Engineer: The target is a DUF6292 domain-containing protein from Rhodococcus, or possibly one domain of it: MSSRRRRAHDSADFDVSNEPGFRRYIEAVSASVGADLEHVHFTFCAEGAEGPASEAYIAVPRLRDAFPGREVALLWVPSGGWQLAVETSSTEDMIVLGSTTGSPVPQPSAVRALCEDYLHPSPR

The starting binder is a 121-residue nanobody: QVQLVESGGGLVQAGGSLRLSCAASGFTVSNYAMRWYRQAPGKEREWVAAIKSGDGSTYYADSVKGRFTISRDNAKNTVYLQMNSLKPEDTAVYYCNVIKFTSSGTARLYWGQGTQVTVSA

The two are predicted to dock like this:
């Protein structure tokens, strides 16, 4: 079981239904993957509001060594959670390298784990 | 149809100033984060500045901080980069950029054609 003082609920559940909770979640993920705020972009849309759904984009510059000359980023949408993706061209979708599974709001450490295959090449 | 058109580049002596413009169509600039990048010959494209959609916060690469200012004019749907105290190492093609999500949950990066800035010693 996790630490009792910090209350597991604070680390286990994020509330993305309101702007402060959504911002806190995206910033926690950004911190976990080592991305500075200048690389974090998001739009919040309240549940039930007309218009586009919430979404987030985190550029991960430290992964660019694996993909020279290309943006590498984490993409978030409420229906599917996180995808790690790489730029192709301005008229084509980014190529998805991997995705989180399960909850659309996974723990920030799960998003970090998605990135780790590209930060820490295989042991040999 | 999303389009980004940069302008305002040119030849300037070191210490001079230029203002770049990025005219956008097909979307409203205030609803998206807008970013400037540059690419010098033989180098990879590098991020320069960003202005956020929410509170309009601005961010700068260390190499340009204090010299460059990003801003936007919502009535003209245009983003600007004011470049002061220019140095020869600022010589590059400058690009603006926006990221837009698709209905399937992926994204596309849109780039303008770029505008050349040349800073002579």
């Amino acid at each position: 079981m996790s630490s009792r003082r910090r209350r597991a609920h604070d680390s286990a559940d994020f509330d993305v239904s309101n702007e402060p909770g959504f911002r806190r979640y995206i910033e926690a993920v950004s911190a976990s993957v080592g991305a500075d705020l200048e690389h974090v972009h998001f739009t919040f849309c309240a549940e039930g509001a007309e218009g586009p759904a919430s979404e987030a984009y985190i550029a991960v510059p430290r992964l660019r060594d694996a993909f020279p000359g290309r943006e590498v980023a984490l993409l978030w949408v409420p229906s599917g959670g996180w995808q790690l993706a790489v730029e192709t061209s301005s008229t084509e979708d980014m190529i998805v390298l991997g995705s989180t599974t399960g909850s659309p709001v996974p723990q920030p450490s799960a998003v970090r784990a998605l990135c780790e295959d590209y930060l820490h090449p295989s042991p040999r | 149809q999303v389009q980004l058109v940069e302008s305002g580049g040119g030849l300037v002596q070191a210490g001079g100033s230029l203002r770049l413009s990025c005219a956008a169509s097909g979307f409203t600039v205030s609803n998206y984060a807008m970013r400037w990048y540059r690419q010098a010959p033989g180098k990879e494209r590098e991020w320069v500045a960003a202005i956020k959609s929410g509170d309009g916060s601005t961010y700068y690469a260390d190499s340009v901080k204090g010299r460059f200012t990003i801003s936007r004019d919502n009535a003209k749907n245009t983003v600007y980069l004011q470049m002061n105290s220019l140095k020869p190492e600022d010589t590059a093609v400058y690009y603006c950029n926006v990221i837009k999500f698709t209905s399937s949950g992926t994204a596309r990066l849109y780039w303008g054609q770029g505008t050349q800035v040349t800073v002579s010693a």

Where does it sit?

Analyst: On a set of strands and adjoining loops, several of them acidic. The structures and binding outcomes here are all computed predictions, with nothing measured. Numbering runs sequentially along each chain and follows no antibody scheme. Each round is compared with the baseline, the best design so far.

Engineer: The first change is p.Ala107Val. In the binder's CDR3, Ala107 rests against target Leu75 and shares a backbone hydrogen bond with target Met94. How does the variant bind?

Analyst: Much more weakly than the baseline, by prediction. No reliable bound arrangement emerges. Valine branches close to the backbone and may be hard to accommodate in this design.

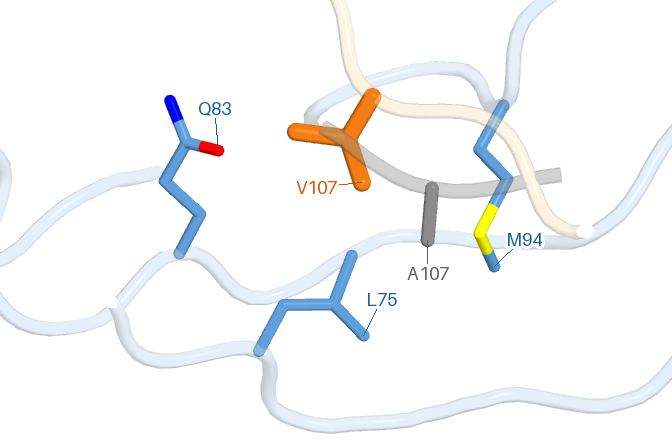
The p.Ala107Val change near target Leu75, Gln83 and Met94, with the old side chain gray, the new one orange and target residues blue. These views use one predicted model apiece and draw its polar contacts as dashes; the text counts only contacts that most of the models share.

Engineer: Next door, binder Thr106 lies against target Asp93. Is p.Thr106Leu worth pursuing?

Analyst: No, it is predicted to bind far worse, and its placement is uncertain. A larger, purely hydrophobic side chain plausibly makes a poor neighbour for a carboxylate.

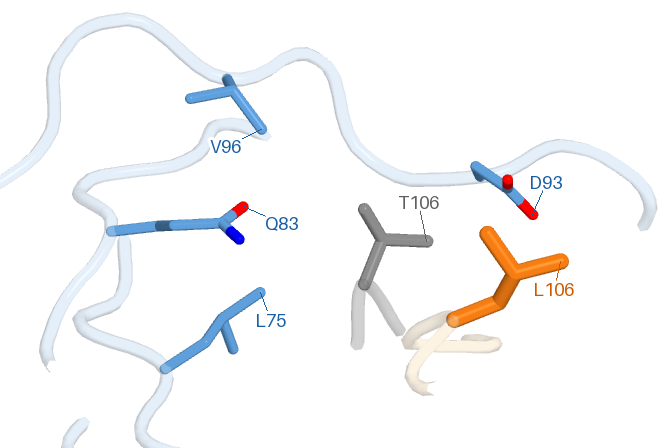
The p.Thr106Leu change overlaid on the baseline pose, with target Leu75, Gln83, Asp93 and Val96.

Engineer: Binder Gly105 only grazes target Val77 and Gln83. Is the effect of p.Gly105Arg on affinity positive, negative or null?

Analyst: About null in the prediction, so glycine stays. Arg105 makes a backbone hydrogen bond to Gln83. Binder Arg35 and Thr102 pick up target Tyr57 and Asp93 respectively, while binder Phe101 leaves Tyr57. These shifts may cancel out.

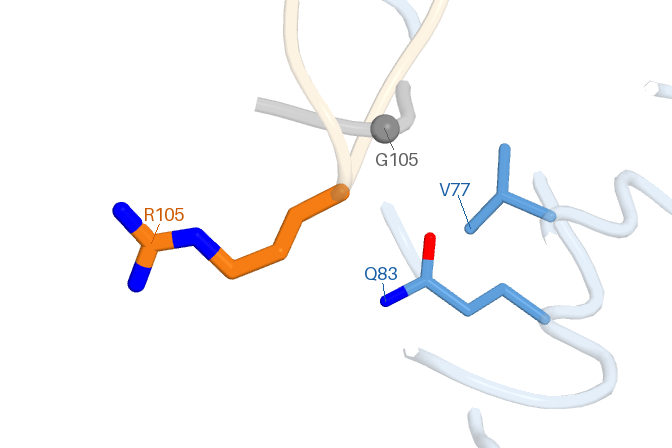
The p.Gly105Arg change with target Val77 and Gln83.

Engineer: Arg35, in CDR1, leans on target His41 and forms a salt bridge with target Glu71. Would p.Arg35Gly make a poorer binder?

Analyst: Yes, a far poorer one is predicted, with no dependable pose. Glycine removes both the charge and the packing surface, and either loss could matter.

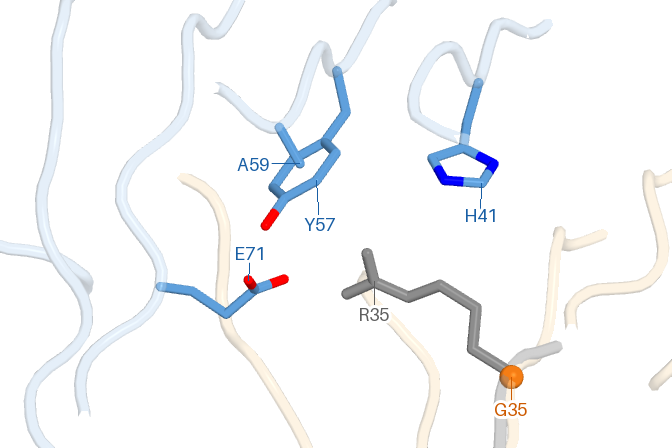
The p.Arg35Gly change overlaid on the baseline pose, with target His41, Tyr57, Ala59 and Glu71.

Engineer: Back to binder Ala107, beside target Leu75 and Met94. Would p.Ala107Leu lose grip?

Analyst: Yes, its modelled grip loosens greatly, and it finds no clear seat. As with valine, extra bulk may disturb the close approach of the two backbones.

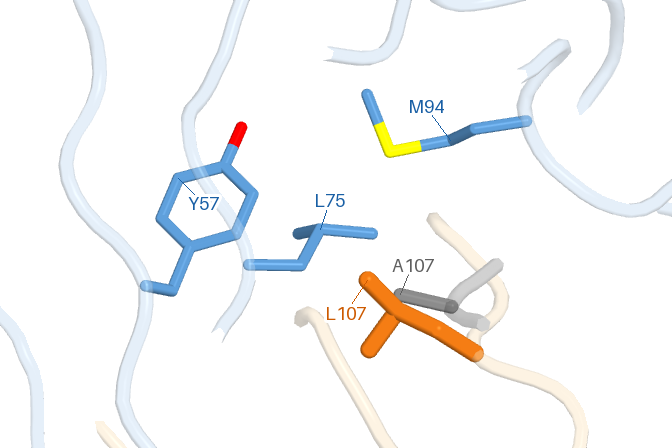
The p.Ala107Leu change overlaid on the baseline pose, with target Tyr57, Leu75 and Met94.

Engineer: Leu109 in CDR3 nestles against target Glu71, Glu87 and Met94. What is expected of p.Leu109Tyr?

Analyst: Probably much diminished binding. The complex is too uncertain to read contacts from, but a long, rigid ring may not fit where leucine does.

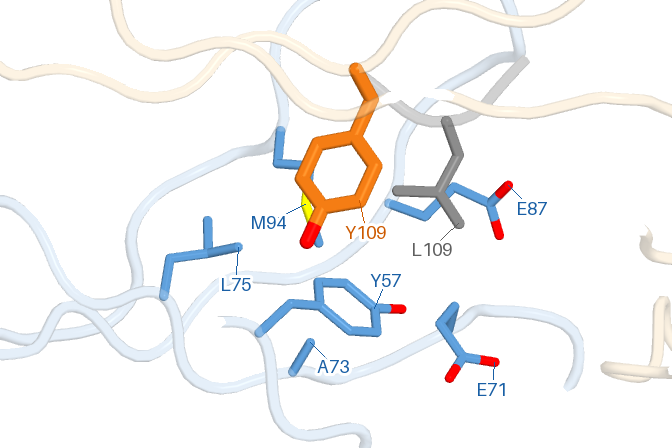
The p.Leu109Tyr change with target Tyr57, Glu71, Ala73, Leu75, Glu87 and Met94.

Engineer: Phe101 in CDR3 covers target Glu55, Ala56, Tyr57, Leu75 and Val77. How does p.Phe101His compare?

Analyst: It is computed to bind far more weakly, without a settled pose. This patch of strands is largely hydrophobic, so a smaller, more polar ring probably covers it less well.

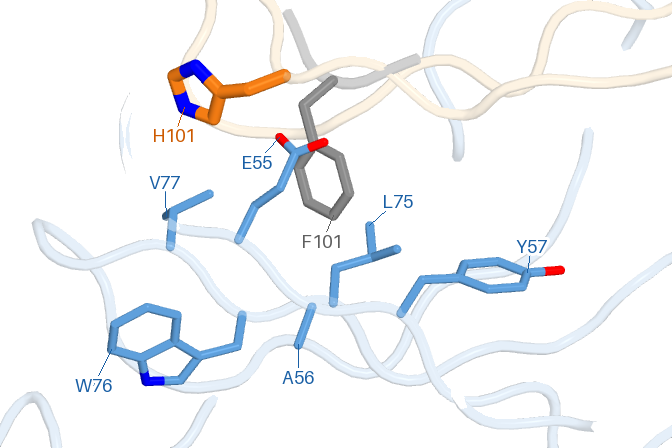
The p.Phe101His change with target Glu55, Ala56, Tyr57, Leu75, Trp76 and Val77.

Engineer: Is p.Arg35Gln worth pursuing, at the binder arginine that meets target His41 and Glu71?

Analyst: No, predicted binding is much worse, and no trustworthy complex forms. Glutamine keeps some length and polarity but cannot make a salt bridge. Taken with glycine, that suggests arginine's charge and reach matter.

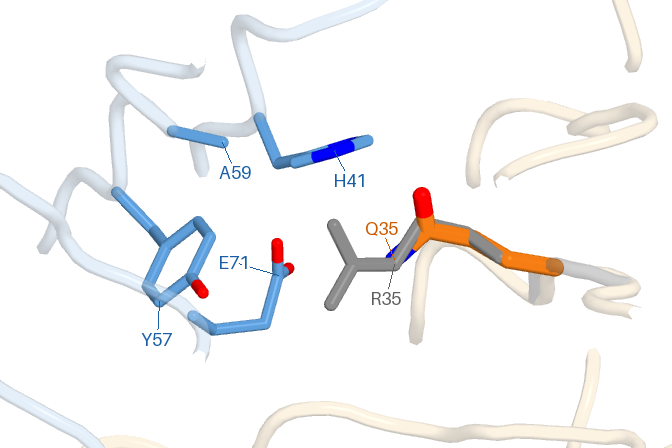
The p.Arg35Gln change overlaid on the baseline pose, with target His41, Tyr57, Ala59 and Glu71.

Engineer: Then p.Ala107Ile, again at the binder alanine by target Leu75 and Met94. Which way does affinity move?

Analyst: The predicted effect is strongly negative, with the pose unresolved. All three larger side chains fare badly on this baseline, which points to limited room.

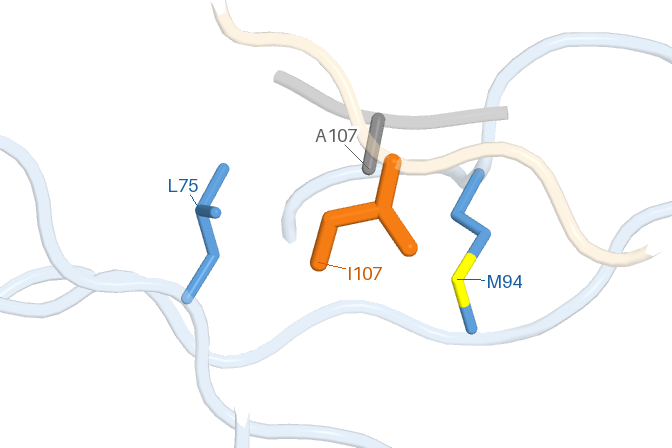
The p.Ala107Ile change with target Leu75 and Met94.

Engineer: Lys52, in CDR2, hydrogen-bonds to the backbone of target Leu37 and Val40. Suppose p.Lys52Leu were present. Would the binder be poorer?

Analyst: Yes, it is predicted to be poorer, and it cannot be placed with confidence. Leucine's side chain has no donor for backbone carbonyls, a likely reason.

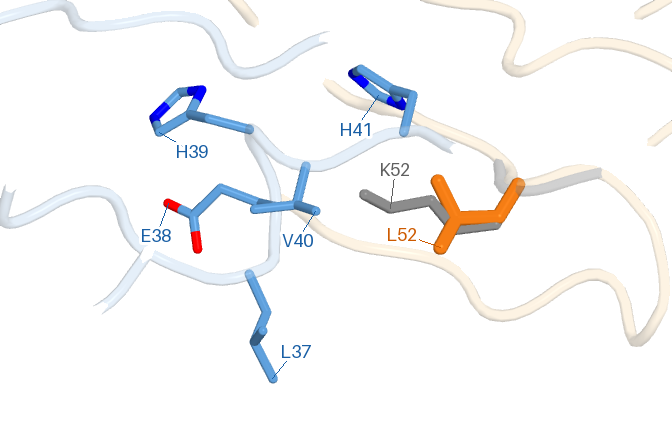
The p.Lys52Leu change overlaid on the baseline pose, with target Leu37 through His41.

Engineer: Tyr32, in CDR1, has no lasting contact with the target. Would p.Tyr32His loosen the grip?

Analyst: No, the modelled grip tightens, and this becomes the baseline. His32 has no steady contact either. Elsewhere, binder Ile99 gains packing against target His41 and binder Gly105 gains a backbone hydrogen bond to target Gln83, while binder Leu109 loses target Met94. The effect may be indirect, through how the loops sit.

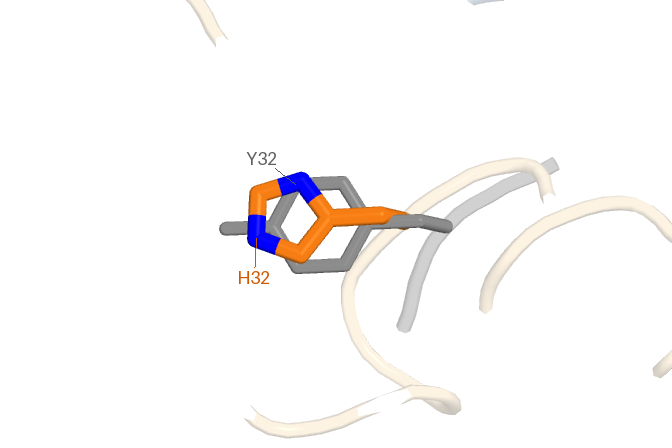
The p.Tyr32His change, with no target residue near enough to draw.

Engineer: With binder Gly105 now bonded through its backbone to target Gln83, what is the expected outcome of p.Gly105Gln?

Analyst: Probably far weaker binding. Gln105 loses that bond and merely brushes target Leu75, Val77, Gln83 and Val96, although binder Thr102 and Thr106 gain contacts with target Asp93. Arginine is tolerated on the earlier baseline, so size alone is no explanation. The cost may depend on the side chain or on this baseline's loop arrangement.

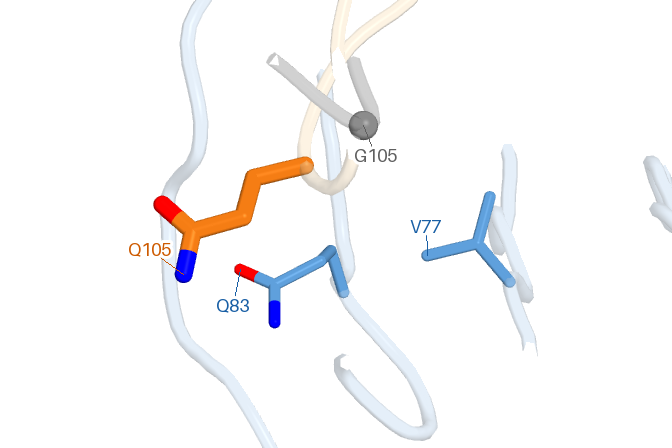
The p.Gly105Gln change with target Val77 and Gln83.

Engineer: Asn31, in CDR1, just skims target Thr43. How does the p.Asn31Tyr variant bind?

Analyst: More tightly than the baseline, by prediction, so it is carried forward alongside His32. Tyr31 makes no persistent contact with the target, and the contacts do not explain the gain.

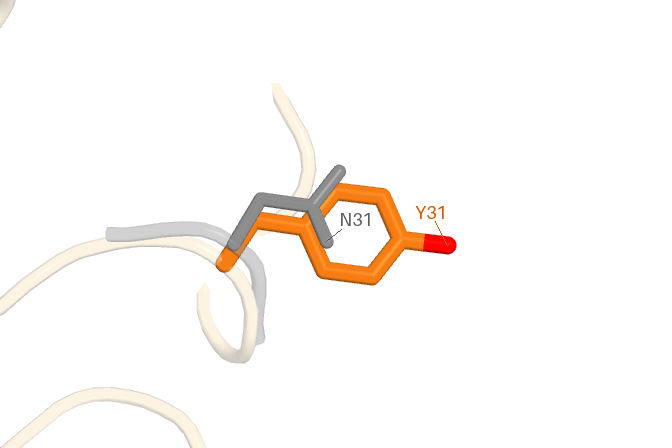
The p.Asn31Tyr change, with no target residue near enough to draw.

Engineer: Binder Lys52 now bonds to the backbone of target Leu37, Glu38 and Val40, and both bonds to and lies against target His41. Is p.Lys52Ser worth pursuing?

Analyst: No, it is expected to bind worse. Ser52 keeps no steady hold on the target, though binder Arg35 gains packing with His41. Serine is polar but short and leucine is nonpolar, so this position seems to need both reach and a hydrogen-bond donor.

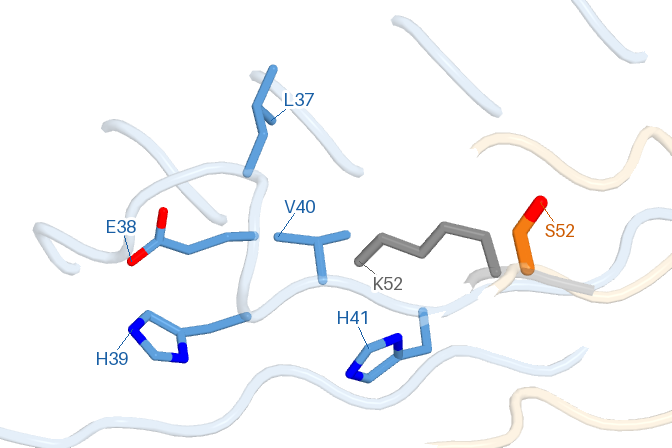
The p.Lys52Ser change with target Leu37 through His41.

Engineer: Arg108 in CDR3 lies along target Glu92 and Asp93, forming a salt bridge with the latter. What effect does p.Arg108Ser have on affinity?

Analyst: A strongly negative one, as computed. Ser108 hydrogen-bonds to the backbone of both residues and to the Asp93 side chain. Those bonds apparently cannot replace a long, positive side chain against this acidic loop.

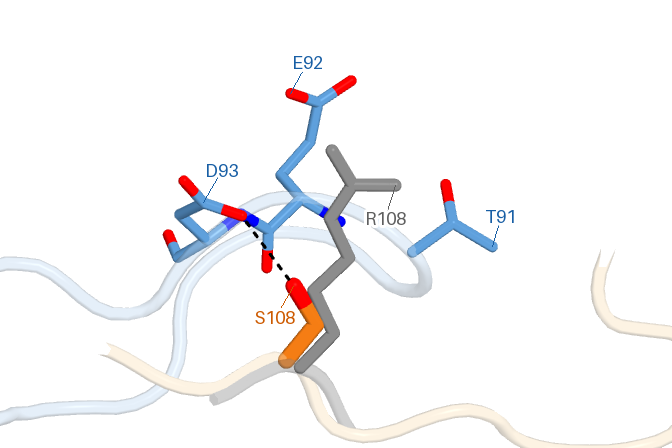
The p.Arg108Ser change with target Thr91, Glu92 and Asp93.

Engineer: Binder Leu109 now touches target Tyr57, Glu71 and Glu87. Would the binder be poorer with p.Leu109Glu?

Analyst: Yes, far poorer in the prediction, with no convincing pose. A carboxylate placed beside two glutamates is likely to be repelled, and it gives up leucine's hydrophobic surface.

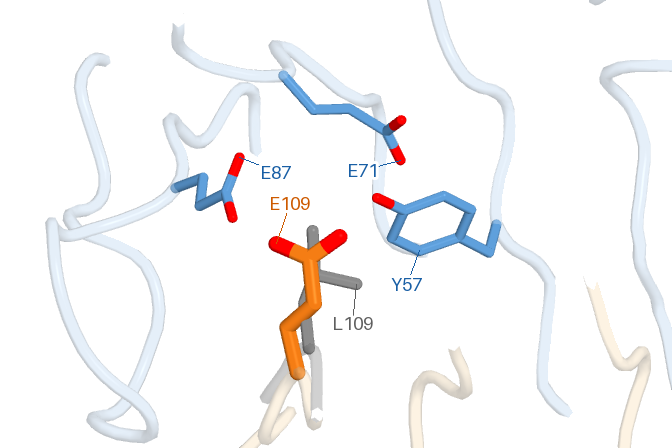
The p.Leu109Glu change overlaid on the baseline pose, with target Tyr57, Glu71 and Glu87.

Engineer: This round puts p.Ala107Val on the current baseline, where binder Ala107 still meets target Leu75 and bonds to the backbone of target Met94. Would it lose grip?

Analyst: No, its predicted grip stays about the same, and alanine is kept. Val107 preserves the backbone bond and touches target Tyr57, Leu75 and Met94, with no evident benefit. The same change is very costly in the starting design, so the CDR1 changes may make the interface more forgiving. Any limit on room here is not absolute.

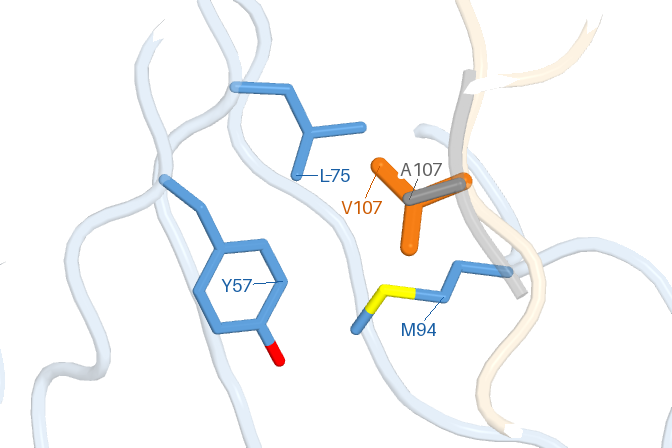
The p.Ala107Val change with target Tyr57, Leu75 and Met94.

Engineer: Which design comes out best overall?

Analyst: The one carrying p.Asn31Tyr/p.Tyr32His, which has a confidently modelled interface and is predicted to bind far better than the start: QVQLVESGGGLVQAGGSLRLSCAASGFTVSYHAMRWYRQAPGKEREWVAAIKSGDGSTYYADSVKGRFTISRDNAKNTVYLQMNSLKPEDTAVYYCNVIKFTSSGTARLYWGQGTQVTVSA

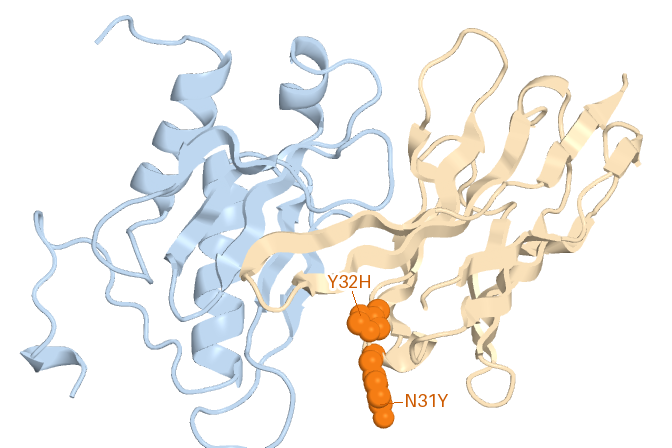
The whole final complex, with the target pale blue, the binder pale orange and the side chains of p.Asn31Tyr/p.Tyr32His as orange spheres.

Engineer: So what does this target want from a binder?

Analyst: The predictions favor long, positive side chains at three binder positions: Arg35 for target Glu71, Arg108 for target Asp93, and Lys52 for the target backbone around Leu37 to Val40. They favor Phe101 on the hydrophobic strand patch, and a moderately sized, nonpolar Leu109 beside target Tyr57, Glu71 and Glu87. The framework also meets those glutamates through Tyr37, Arg45 and Trp111, though no round tests these.

In CDR3, Gly105, Thr106 and Ala107 are the safest choices, with Ala107 pairing its backbone with that of target Met94. In CDR1, Tyr31 and His32 are favored despite having no steady target contact. The predictions argue against removing the positive charges, making position 101 more polar, putting an acid or a large ring at 109, and adding bulk at 105 to 107, where tolerance in one design may not carry over to another.